Target, an NAD(P)-binding domain-containing protein from Fungi incertae sedis: MRVLVIGGSGRIGQRVVKQLLGRGIEVRAIVRVTSSLPDTVSSDPKLAVVQASLLDMTVDDLATHVQDCDAVVCTLGHNMDYKNIPLLGIWASPRDLVTRATKMICDAIIKVKPVTPIRFVLLNTVGVMNPDGTDRHIRGKLENGLVTFMKTTVPPYADSVRSAEYISQQVGTNQTQWLEWSVVRPDGFIDGEVSEYTIEDSIRHPFYEAEKVTMSNIAHFMCELIESPAIWEKWKFKMPIIFDTNQPLKK

Starting binder, a nanobody: QVQLQESGGGLVQAGGSLRLSCAASGSNFIVLIFGWYRQAPGKEREFVAGIALTGRTLYADSVKGRFTISRDNDTVYLQMNSLKPEDTAVYYCAALVGDVDYGDSISSYWGQGTQVTVSS

Predicted complex (target, then binder):
Amino acid sequence: MRVLVIGGSGRIGQRVVKQLLGRGIEVRAIVRVTSSLPDTVSSDPKLAVVQASLLDMTVDDLATHVQDCDAVVCTLGHNMDYKNIPLLGIWASPRDLVTRATKMICDAIIKVKPVTPIRFVLLNTVGVMNPDGTDRHIRGKLENGLVTFMKTTVPPYADSVRSAEYISQQVGTNQTQWLEWSVVRPDGFIDGEVSEYTIEDSIRHPFYEAEKVTMSNIAHFMCELIESPAIWEKWKFKMPIIFDTNQPLKK
Amino acid sequence: QVQLQESGGGLVQAGGSLRLSCAASGSNFIVLIFGWYRQAPGKEREFVAGIALTGRTLYADSVKGRFTISRDNDTVYLQMNSLKPEDTAVYYCAALVGDVDYGDSISSYWGQGTQVTVSS
């Protein structure tokens, strides 16, 4: 089994790479700077590093890296540079970074036309509501107003919304011969080890009552989606929510 | 990990003013949106005001024109003027926080609350 990881230099991406290698899985990581990977990970013979910016690649270039993989994991996120630029919502990366990466990954898989469908696991955020409105019963007008406020004031949130809408609505289940997908939505990230976590198909409470999850648990579930046929069958073409078990609800 | 600490609550007569403060502390974070919420005895917690990193603000109708939210880096303020007995509540600072290295990681944090009592 070989997995392509995009965003592997980030904190969640590094954990995904480390856990995949620990499971005996071959990893190809596309990173902008090879030194961004820990030395303990970069020395593993199952890891292949491709130094490139995804946004400088063509779909054809990306397809050459996808064609021999069984899965693709995207943990790509926005960089913030507020220390060097005024606090006016200026971000170091393009406003559509994750959406563009998602489109490129899907297009590359579809171009490859793999014999067995490639599993695409996308990291998103709990703030993104179900695009089909299945969680509407726990959302009200005030929360819809807060979502609109966030979309206009937090560009990474808007990008996360658009990427989830693209994969769920435009890709959907129309390419199942080549591409199967799942979108993982963690709430608040915390440091910690792999522990007990819960997976749900929709948010349990308004997003302002956010729950916490360790970054290691997020990575663990993303690895389980790739390695376990049963877990994949349950969550393919869905947007699972992840949080640590026994987290008290806050108001 | 981010922690929020409110201050500035207390007892004030109707028509008076108070200024609440809330400082965020921790490592590797940026506060994308600060908010103030309040909870009166026997009622559900309600939204009061919010301010985004961009400087845009949002107010509940019940406080428009009387309350002003502002921020300075990792500190948020709520200037409360023309206070009424119905403004009596525990006021909570809330923050939607992004990770400096991964801005798509958005999580919410709450302070412990500060009591505001408005006597008639």

Residues are numbered sequentially along each chain, without an antibody numbering scheme. All structures and binding outcomes here are computed; none is measured.

At the start, the binder's CDR1 and CDR2 loops meet a largely hydrophobic target surface that includes F149, M150, T153 and V154. CDR3 reaches the target's R11, H78, Y82, F189 and K212. Each step alters the parent sequence, meaning the best design up to that point.

## Step 1: Positions 103 and 108

Are G103->V and S108->G, in CDR3, predicted to strengthen or weaken the complex?

Result: They strengthen it, and both carry forward. V103 keeps the backbone hydrogen bond to target H78 and adds nonpolar contact with target N79, M80, W91 and P156. S108 only grazed target F207 and A210, whereas G108 forms backbone hydrogen bonds with them, perhaps because glycine permits a closer approach. Either change could be responsible.

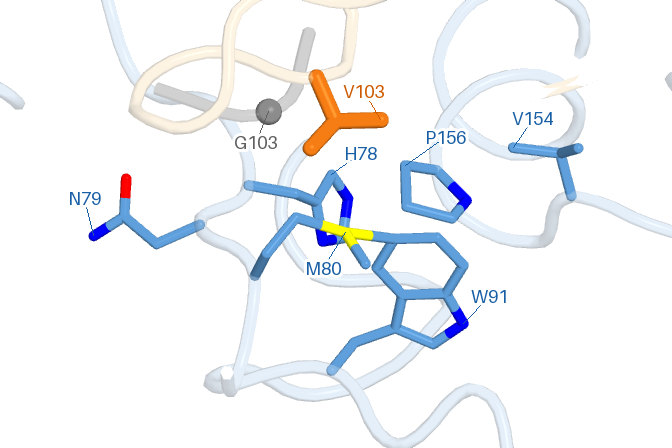
G103->V near target H78, M80, W91 and P156, with close-ups showing old side chains in gray, new ones in orange and target residues in blue. The close-ups each come from a single predicted structure, whose polar contacts are dashed; the discussion ignores those that don't recur across predictions.

## Step 2: Position 50

Is the CDR2 variant G50->M predicted to be the better binder?

Result: Yes, predicted far better, and it carries forward. Glycine hardly reached target F149. Methionine lies against both F149 and L146, and binder I33 also gains L146. The flexible, nonpolar side chain probably fills a gap beside this helix, outweighing the hydrogen bonds that binder S107 loses.

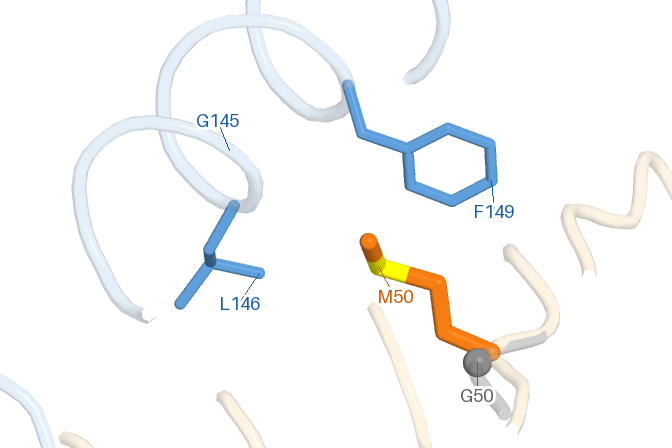
G50->M beside target G145, L146 and F149.

## Step 3: Positions 100 and 108

Would I expect to regret ordering V100->G with G108->N, both in CDR3?

Result: Probably; predicted binding gets much worse. G100 loses valine's contact and backbone bond with target M80, bonding to Y82 instead. N108 still hydrogen-bonds to target F207 but gives up the backbone-to-backbone pairing with F207 and A210. Binder Y37 also loses its bond to target Y208. Either change may contribute.

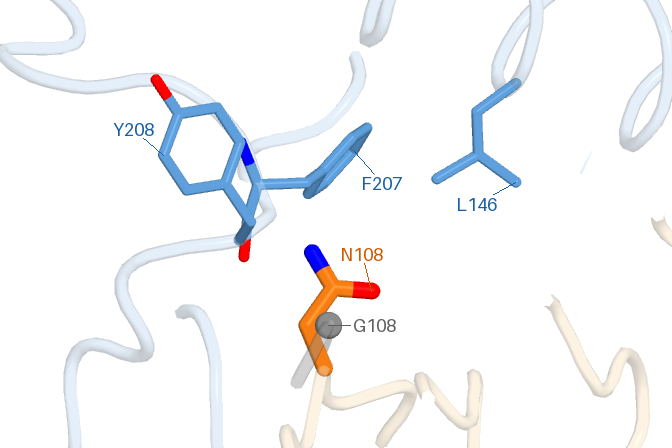
G108->N beside target L146, F207 and Y208.

## Step 4: Positions 103 and 108

True or false: with V103->L and G108->L in CDR3, predicted binding falls below the parent sequence's.

Result: True, it binds less well in the model. L103 keeps most of valine's contacts. L108 touches target L146 and Y208 but loses the backbone bonds, while binder Y37 and A94 lose Y208. Crowding at 108 would fit steps 1 and 3, though that position never changes alone.

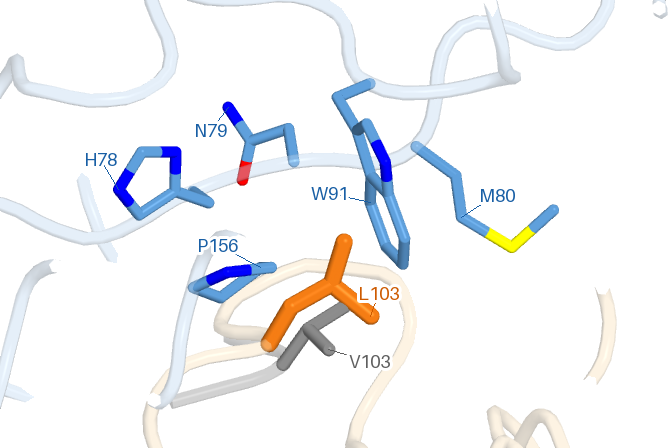
V103->L among target H78, N79, M80, W91 and P156.

## Step 5: Positions 102 and 104

Do Y102->F and D104->Q, in CDR3, strengthen or weaken the modelled complex?

Result: They strengthen it, and both carry forward. F102 gives up tyrosine's hydrogen bond to target L76 but stays against L76, G77, L123 and F189. Q104 retains the bonds to target H78 and T125, loses the one to S160 and gains contact with P156. Removing a hydroxyl and a charge may make this stretch easier to bury; their separate effects are unknown.

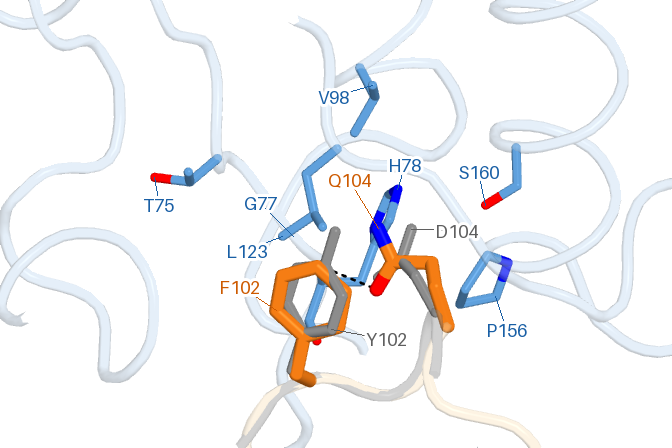
Y102->F and D104->Q near target G77, H78, L123, P156 and S160.

## Step 6: Positions 52 and 96

Is the variant with A52->L in CDR2 and L96->Y in CDR3 predicted to bind better?

Result: No, predicted far worse. L52 meets target F149 and T153 just as alanine did, but binder L32 and I33 lose target V154. Y96 keeps target L146 and F207 while losing leucine's contacts with M150 and Y208. Extra bulk at either position may displace the loops.

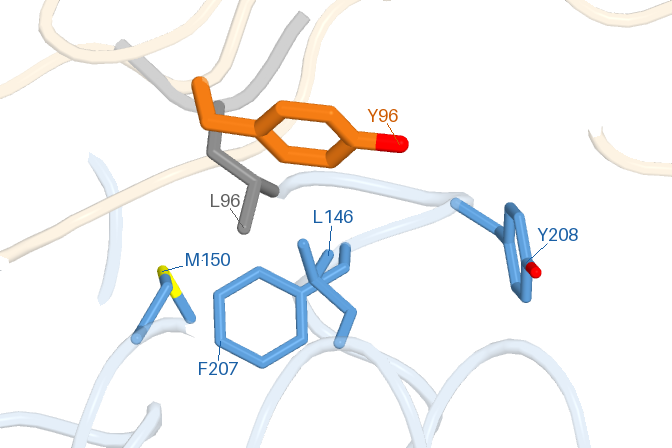
L96->Y near target L146, M150, F207 and Y208.

## Step 7: Position 103

Is V103->Y, in CDR3, a change I would expect to regret?

Result: Probably; predicted binding gets worse. Tyrosine reaches target G77 and S160 but leaves N79 and W91, and the backbone bond to H78 disappears. Binder V100 and Q104 also lose their bonds to target M80 and H78, respectively. The ring seems too large to let CDR3 lie along this target loop.

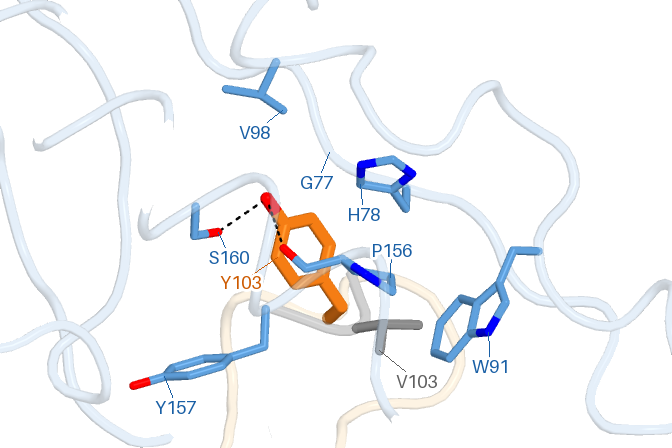
V103->Y near target G77, H78, W91, P156 and S160.

## Step 8: Positions 30 and 100

True or false: I30->L in CDR1 with V100->I in CDR3 lowers predicted binding.

Result: False; it is modelled to bind about as well, so the parent sequence stays. L30 keeps target M80 and adds W91. Like valine, I100 touches target Y82 and bonds to the M80 backbone. These similar hydrophobic residues appear to do the same jobs.

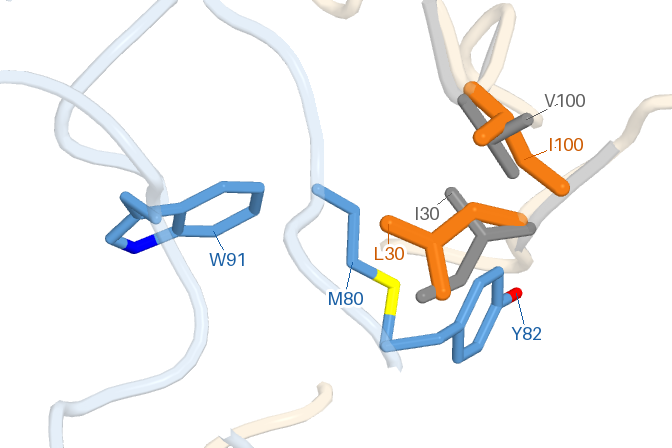
I30->L and V100->I beside target M80, Y82 and W91.

## Step 9: Positions 58 and 109

Are L58->P in CDR2 and Y109->A in CDR3 expected to strengthen or weaken the complex?

Result: They weaken it. P58 still touches target F149, but binder M50 loses target L146. A109 cannot make tyrosine's hydrogen bond to target K212 and only brushes Y208. That lost bond or proline's backbone constraint could be the cause.

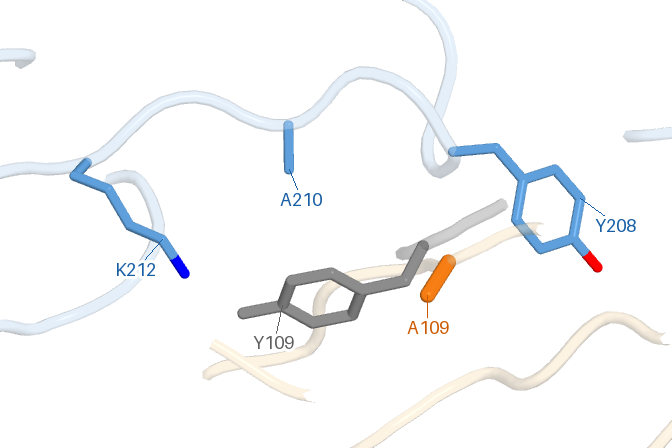
Y109->A near target Y208, A210 and K212.

## Step 10: Position 55

Is the CDR2 variant G55->L predicted to be the better binder?

Result: No, predicted comparable, and it is not kept. Neither residue makes lasting contact with the target, so the added hydrophobic surface apparently has no partner. Binder S105 loses its bond to target F189 without evident cost.

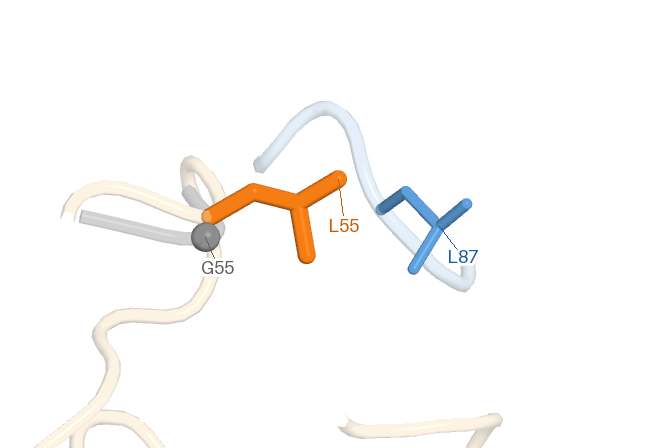
G55->L shown with target L87.

## Step 11: Positions 51 and 105

Would I expect to regret I51->L in CDR2 with S105->Y in CDR3?

Result: Probably; predicted binding gets worse. Residue 51 only skims target F149 in either form. Y105 gains contact with target L123, N124, T125 and P186 but loses serine's bond to the F189 backbone, and binder Q104 loses its bond to target T125. Step 10 tolerates losing the F189 bond, so crowding by the ring seems likelier, though I51->L may contribute.

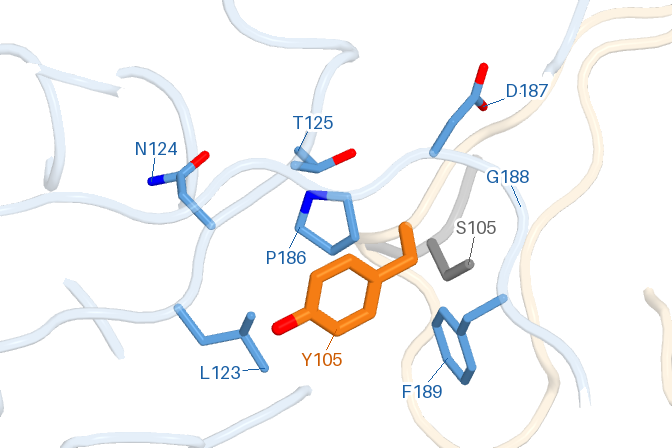
S105->Y near target L123, N124, T125, P186 and F189.

## Step 12: Positions 52 and 53

True or false: with A52->I and L53->F in CDR2, predicted binding falls below the parent sequence's.

Result: True, and by a large margin. F53 reaches target I90 and W91, where leucine only grazed M80, and I52 keeps target F149 and T153. However, binder L32 and I33 lose target V154, as in step 6, and binder R56 loses F149. Enlarging residue 52 is the shared suspect.

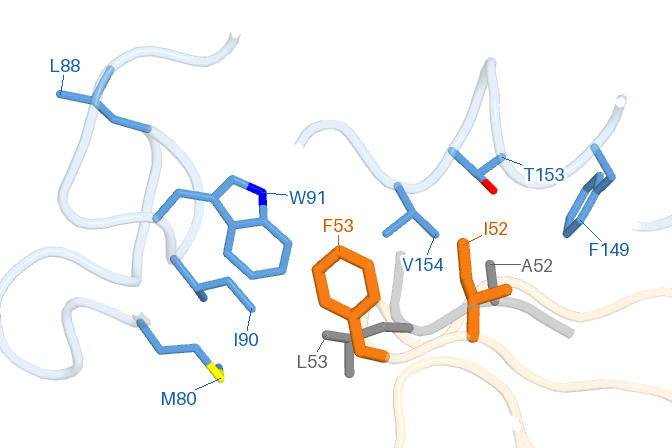
A52->I and L53->F near target I90, W91, F149 and T153.

## Step 13: Position 52

Does A52->I alone strengthen or weaken the predicted complex?

Result: It weakens it greatly. Isoleucine keeps target F149 but loses T153, while binder L32, I33 and R56 lose target V154, M150 and F149, respectively. Alanine probably fits a tight space where larger side chains push the binder off the helix. That could also account for steps 6 and 12, leaving L96->Y and L53->F unresolved.

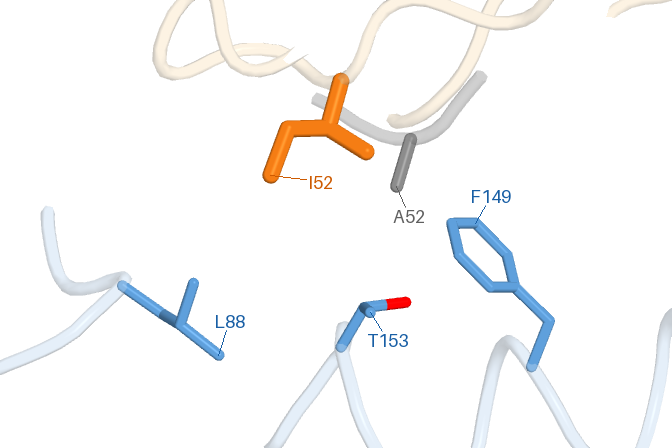
A52->I near target L88, F149 and T153.

## Step 14: Positions 33 and 109

Is the variant with I33->L in CDR1 and Y109->E in CDR3 predicted to bind better?

Result: No, predicted far worse. L33 keeps target L146 and F149 but loses M150 and V154, suggesting that isoleucine's branching fits better. E109 replaces tyrosine's hydrogen bond to target K212 with a salt bridge. Despite that charge match, both variants lacking Y109 fare worse, so either change may be responsible.

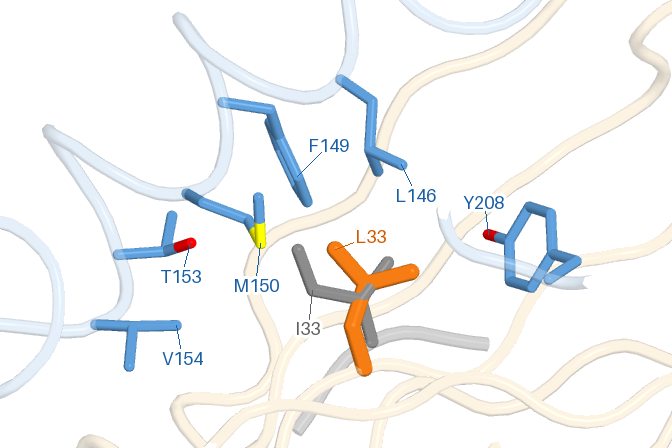
I33->L near target L146, F149, M150 and V154.

## The resulting design

The best design comes from step 5 and is predicted to bind far better than the start, with a confidently modelled interface. It carries G50->M, Y102->F, G103->V, D104->Q and S108->G.

Final sequence: QVQLQESGGGLVQAGGSLRLSCAASGSNFIVLIFGWYRQAPGKEREFVAMIALTGRTLYADSVKGRFTISRDNDTVYLQMNSLKPEDTAVYYCAALVGDVDFVQSISGYWGQGTQVTVSS

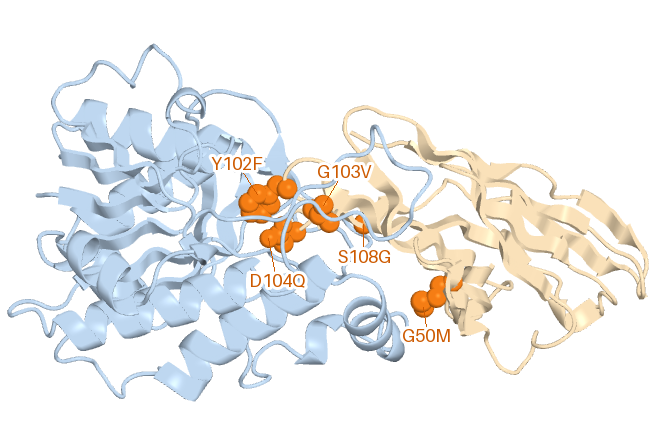
The final complex, with the target in pale blue, the binder in pale orange and side chains that differ from the start as orange spheres.

## What this target wants

The predictions favor closely fitted nonpolar side chains against target L146, F149, M150 and V154: methionine at binder position 50, a small alanine at 52, and probably isoleucine at 33 and leucine at 96.

They also favor a CDR3 that hydrogen-bonds to the backbone of target H78, M80 and F207. That goes with valine or isoleucine at binder position 100, valine at 103 and glycine at 108. F102 and Q104 are favored as a pair, while binder D99 and Y109 supply polar partners for target R11 and K212.

The clearest things to avoid are bulk at binder position 52 and tyrosine at 103. Paired changes also argue, less directly, against enlarging 105 or 108 and replacing Y109. Extra contacts bring no predicted gain when they displace neighbouring residues from the target.